The target is an NAD-dependent epimerase/dehydratase family protein from Lactobacillus paragasseri, possibly just one domain of it. The binding site combines a helix, neighbouring loops and exposed strands, and the binder is a nanobody.

Target sequence: MRVLVIGGAGYIGSHAVRKLIEKGNDVVVLDSLYTGHRKAVDKKAKFYQGDIEDTNLVSKILRDENIDAVMHFAAY

Starting nanobody: QVQLVESGGGVVQPGRSLRLSCAASGSIGGIILPGWYRQAPGKQRELVASIFTLVDSTNYADSVKGRFTISRDNSKNTMYLQMNSLKPEDTAVYYCYAISFRRYGGLYIGRHDYWGQGTQVTVSS

Numbering runs sequentially along each chain, without an antibody scheme. Residues belong to the nanobody unless labelled as the target's. All structures and changes in binding are computed predictions, not measurements. Each variant is built on the current lead and compared with it.

## Variant 1: S57P/R111E

S57 in CDR2 hydrogen-bonds to target E53 and T55, and R111 in CDR3 to the backbone of target L62 and I67. The predicted effect is strongly negative, and no reliable binding pose emerges. Proline lacks serine's hydroxyl and backbone NH, while glutamate cannot donate hydrogen bonds as arginine does, so either could be responsible.

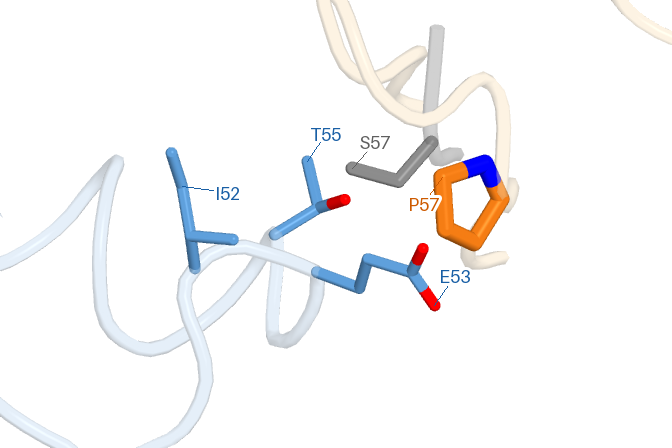
S57P, overlaid on the earlier pose, near target I52, E53 and T55, with the old side chain gray, the new orange and target residues blue. Here and below, any dashes link polar atoms that lie close in one sampled model; the discussion ignores those that don't recur across predictions.

## Variant 2: G106T/I109V/G110D

In CDR3, G106 bonds backbone to backbone with target H72, I109 grazes target D68 and A69, and G110 grazes target D68. The prediction is essentially unchanged. So are the contacts, probably because a backbone bond need not depend on the side chain.

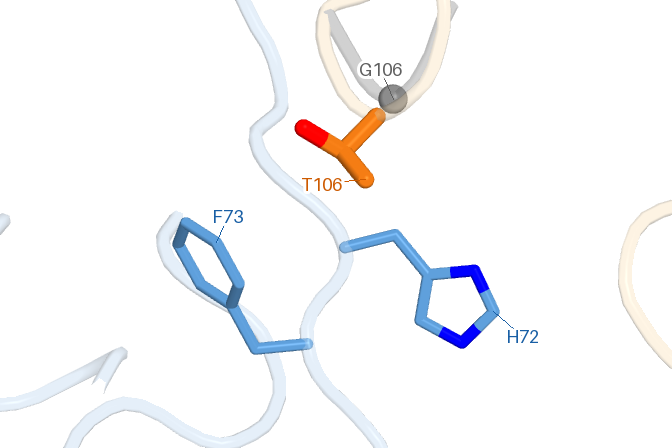
G106T beside target H72 and F73.

## Variant 3: T58S/N59L/Y108V

T58's backbone bonds to target T55, N59 rests against target T55 and N56, and Y108 both covers target V70 and pairs with its backbone. This variant comes out far behind in the prediction. No dependable pose is found, so the cause stays uncertain, though CDR2 and CDR3 contacts may both be disturbed.

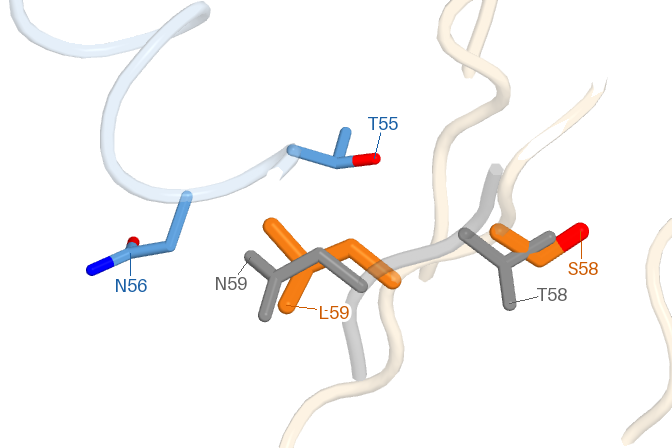
N59L and T58S near target T55 and N56.

## Variant 4: V55A/G106N

V55 in CDR2 lies against target I52 and E53, and G106 has its backbone bond to target H72. The pair comes out ahead in the prediction and becomes the current lead. Alanine keeps valine's contacts, while asparagine adds a side-chain hydrogen bond to the backbone of target H72. That bond plausibly helps, but neither mutation is tested alone.

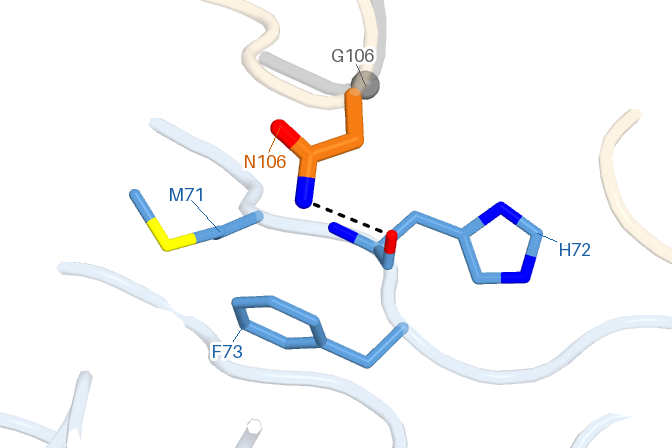
G106N beside target M71, H72 and F73.

## Variant 5: L54T/I99R/G110K

L54 in CDR2 leans on target H72; in CDR3, I99 brushes target L62 and G110 brushes target D68. The predicted effect is heavily negative, with no trustworthy pose. Shortening L54 and placing a charge near a hydrophobic leucine are both possible causes.

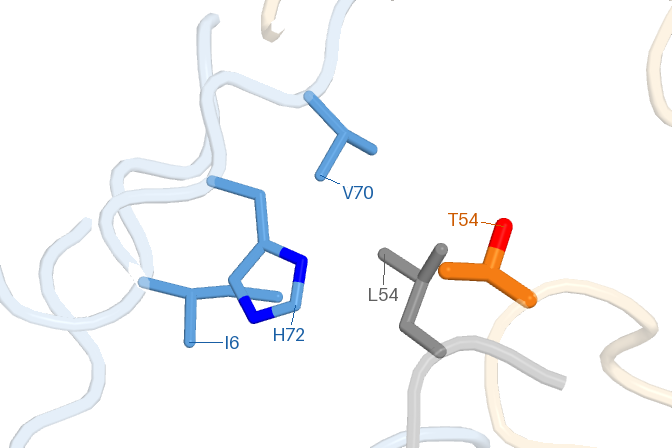
L54T near target I6, V70 and H72.

## Variant 6: I28S/I32L/S100A

I32 in CDR1 touches target V70, while I28 (CDR1) and S100 (CDR3) have no lasting target contact. Here the predicted effect is positive, and the variant takes over as current lead. L32 still meets target V70, and R111 now lies against target D68. The loops may settle differently, but the contacts single out no mutation.

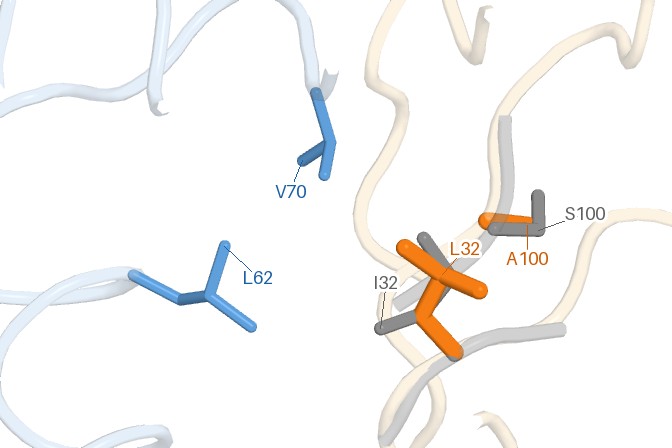
I32L and S100A, with target L62 and V70.

## Variant 7: G29L/L54R/R103G

L54 rests on target H72, whereas G29 (CDR1) and R103 (CDR3) make no consistent contact. The prediction puts this variant far behind. R54 gains a hydrogen bond to target H72, but I109 loses the contact it has with target A69 in the lead. As with threonine earlier, a polar residue may suit this partly hydrophobic spot poorly.

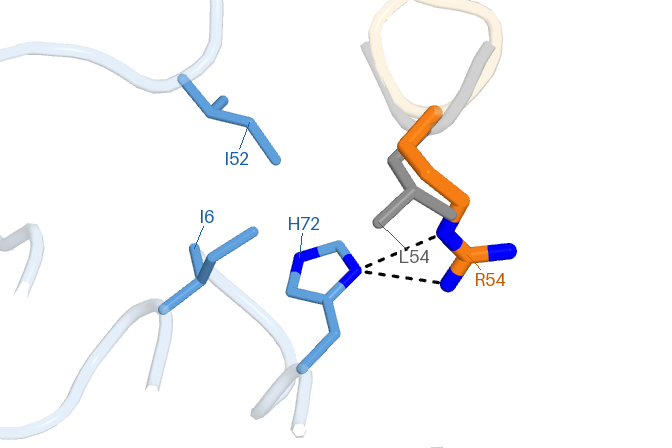
L54R near target I6, I52 and H72.

## Variant 8: L33M/F52W/L107M

L33 in CDR1 sits on target S59 and L62, F52 in CDR2 on target I6, I52, T55 and V58, and L107 in CDR3 on target M71. The variant is level with the lead in the prediction. All those contacts survive, M33 reaches target V58, and W52 bonds to the backbone of target I52. These hydrophobic swaps seem tolerated, but extra contacts bring no predicted gain.

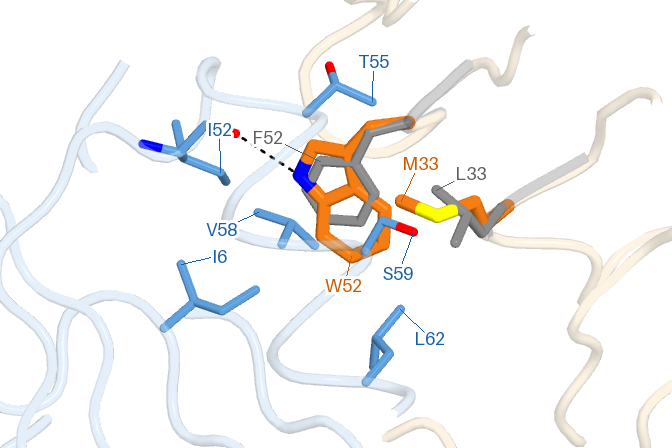
F52W and L33M, with target I6, I52, T55, V58, S59 and L62.

## Variant 9: L33P/F101L

L33 meets target S59 and L62, and F101 in CDR3 covers target A69 and V70. A large negative effect is predicted. P33 keeps its contacts, but L101 only skims target D68 and V70. L32 loses target V70, F52 loses target I6, and S57's backbone bond to target T55 breaks. The lost ring or a proline-distorted loop could explain this.

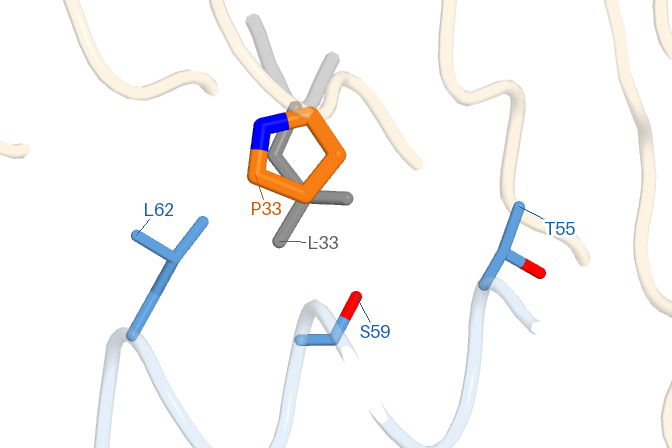
L33P near target T55, S59 and L62.

## Variant 10: A55S/R103G/Y104I

A55 touches target I52 and E53; R103 and Y104 in CDR3 have no stable contact. The set comes out behind in the prediction. S55 adds a hydrogen bond to the backbone of target I52, yet I109 loses target A69. That loss also accompanied R103G in variant 7, so glycine may loosen CDR3.

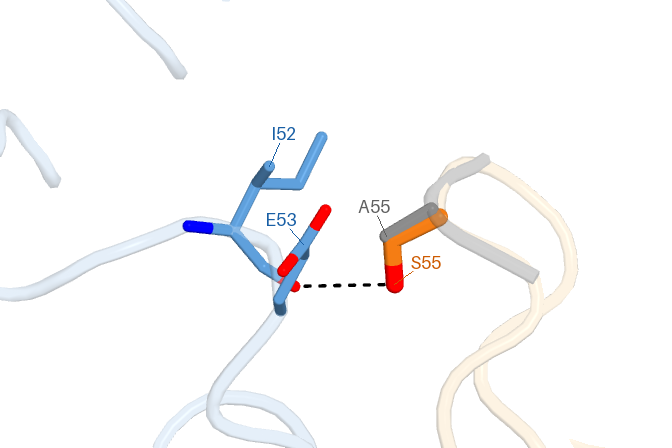
A55S beside target I52 and E53.

## Variant 11: N106R/G110P

N106 bonds to the backbone of target H72 through both main chain and side chain, and G110 lightly touches target D68. The predicted effect is sharply negative, and the complex cannot be placed with confidence. Arginine may be too long to replace asparagine, or proline may bend CDR3 away from the target strand.

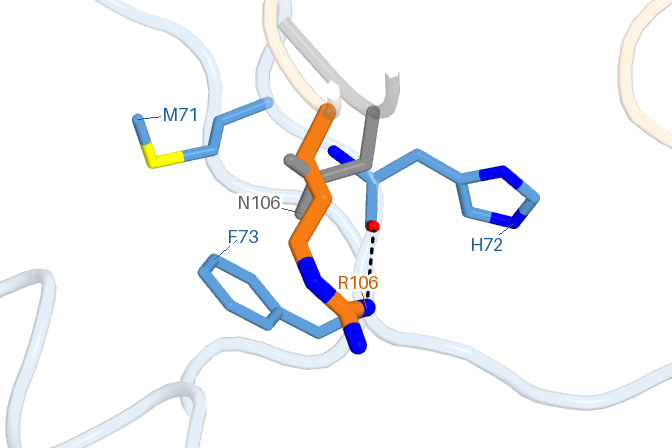
N106R near target M71, H72 and F73.

## Variant 12: L33M/Y108M/G110S

L33 contacts target S59 and L62, Y108 pairs with and covers target V70, and G110 grazes target D68. The prediction hardly moves. M33 again reaches target V58, and M108 preserves both interactions with target V70, although L32, F52 and I109 each lose some contact. An aromatic ring therefore seems dispensable at 108.

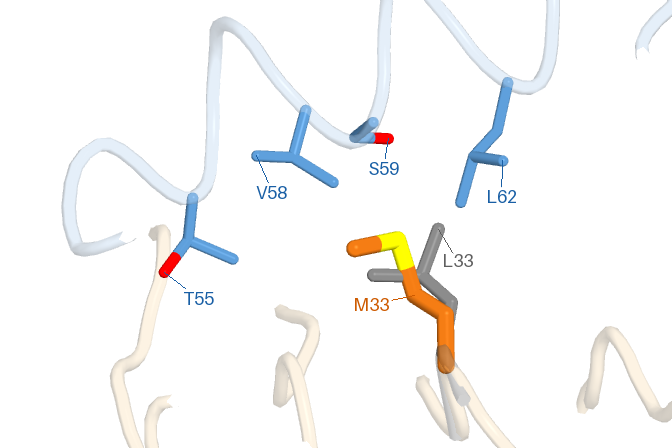
L33M near target T55, V58, S59 and L62.

## Variant 13: G29L/G30T/Y104I

G29 and G30 in CDR1 and Y104 in CDR3 all lack persistent target contacts. This combination comes out ahead in the prediction and is the new current lead. The new residues stay off the target too, but R111 gains a backbone bond with target D68. Replacing glycines may stiffen CDR1, although the contacts cannot establish that.

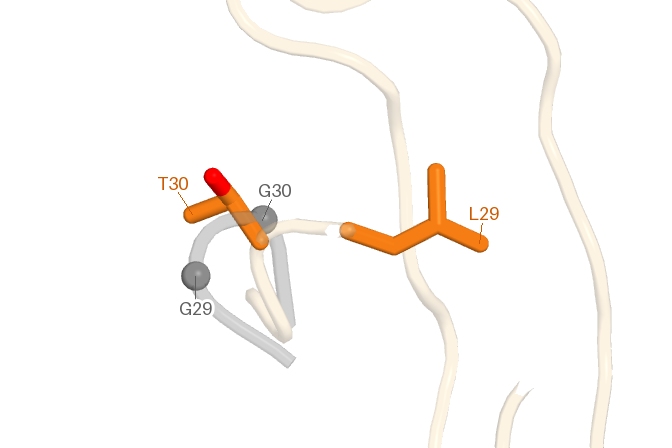
G29L and G30T, with the old binder overlaid on the new pose and no target residue close enough to draw.

## Variant 14: S50A/F52Y/I109L

S50 in CDR2 skims target T55, F52 fills the patch of target I6, I52, T55 and V58, and I109 lies on target M1 and A69. The predicted effect is negative. A50 still skims target T55, but Y52 loses target I6, and L109 only brushes target D68 and A69. Tyrosine's hydroxyl or leucine's different branching may spoil the fit.

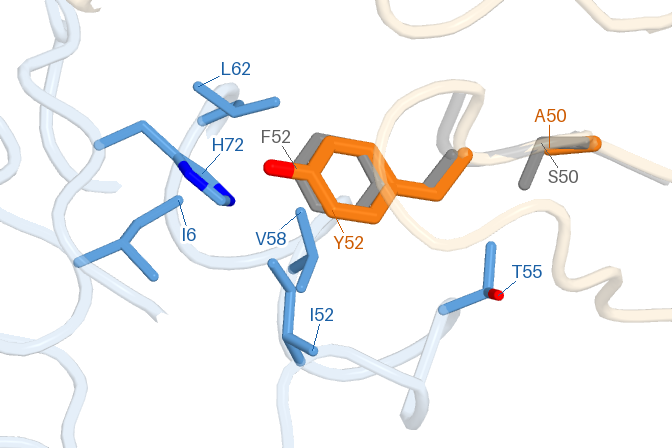
F52Y and S50A, with target I6, I52, T55, V58, L62 and H72.

## Variant 15: L33E/F52L/R111N

L33 and F52 cover the target helix and adjacent hydrophobic patch, while R111 bonds to the backbone of target L62, I67 and D68. In the prediction the variant falls far behind, without a credible pose. A charge beside target L62, the missing ring and asparagine's shorter reach could each contribute.

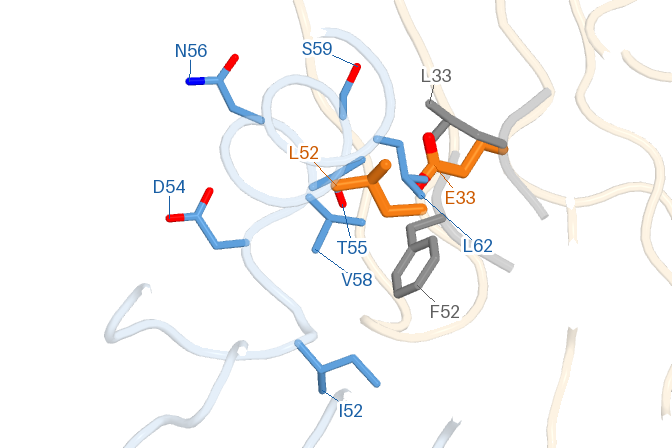
F52L and L33E, overlaid on the earlier pose, with target I52, D54, T55, N56, V58, S59 and L62.

## Variant 16: S28T/R103A/H112E

S28 in CDR1, and R103 and H112 in CDR3, make no sustained contact with the target. The predicted effect is neutral. Their replacements make none either, and R111 loses its backbone bond with target D68, which suggests that bond matters little by itself.

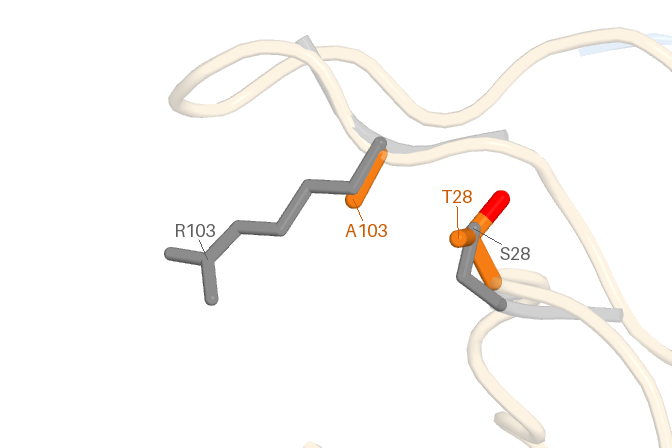
S28T and R103A, with no target residue close enough to draw.

## Variant 17: F101L/R111A

F101 covers target A69 and V70, and R111's side chain bonds to the backbone of target L62 and I67. The pair comes out far behind in the prediction. L101 only grazes target V70, and A111 keeps its contacts with target D68 but loses those side-chain bonds. Both losses probably matter, though they are not separated.

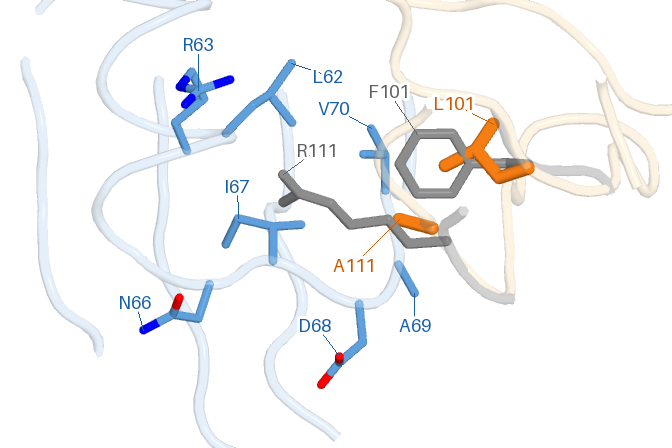
R111A and F101L, with target L62, R63, N66, I67, D68, A69 and V70.

## Variant 18: N59W/G110N

N59 rests against target T55 and N56, and G110 brushes target D68. The prediction shows no clear change. Both replacements keep those contacts, while R111's backbone bond with target D68 disappears. Position 59 apparently has room for a large ring without profiting from it.

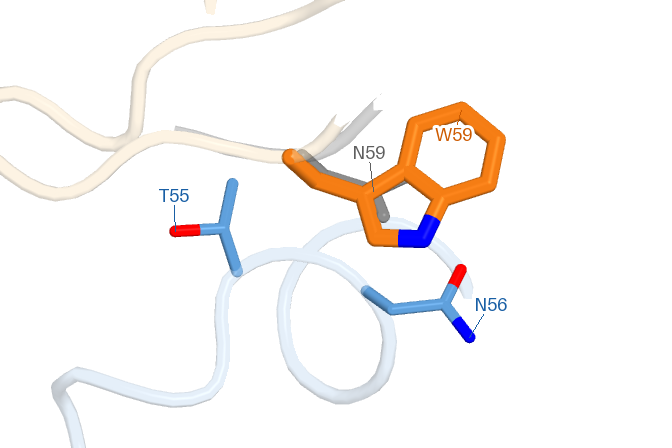
N59W beside target T55 and N56.

## The final design and what the target wants

Variant 13 is the best overall, carrying V55A/G106N, I28S/I32L/S100A and G29L/G30T/Y104I. It comes out far ahead of the start in the prediction, with a confidently modelled interface.

Final nanobody: QVQLVESGGGVVQPGRSLRLSCAASGSSLTILLPGWYRQAPGKQRELVASIFTLADSTNYADSVKGRFTISRDNSKNTMYLQMNSLKPEDTAVYYCYAIAFRRIGNLYIGRHDYWGQGTQVTVSS

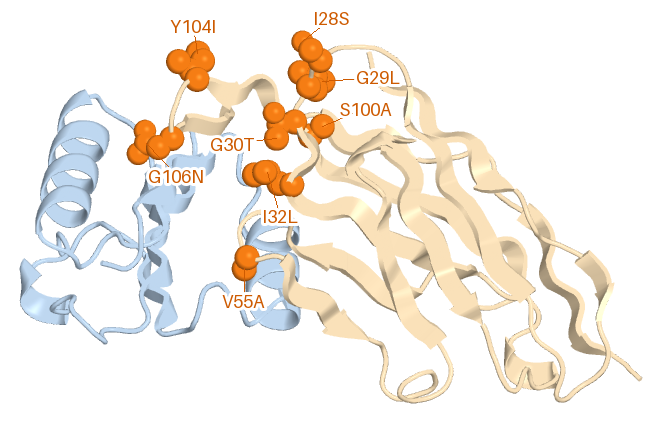
The final complex, with the target pale blue, the binder pale orange and side chains that differ from the start as orange spheres.

The predictions favor hydrophobic cover of the target's helix and strands: leucine or methionine at 33, phenylalanine or tryptophan at 52, leucine at 54, phenylalanine at 101 and a β-branched residue at 109. Alanine suits 55. They also favor CDR3 backbone pairing with target V70 and H72 through positions 108 and 106, with asparagine at 106. S57 holds target E53 and T55, and R111's long side chain reaches the backbone of target L62 and I67. Loop positions away from the target are worth varying too.

Since mutations come in groups, the warnings are inferences. The predictions argue against proline at 33, 57 or 110, polar or charged residues at 33 or 54, glycine at 103, tyrosine or leucine at 52, and replacing F101 or R111. An added hydrogen bond does not by itself ensure better predicted binding.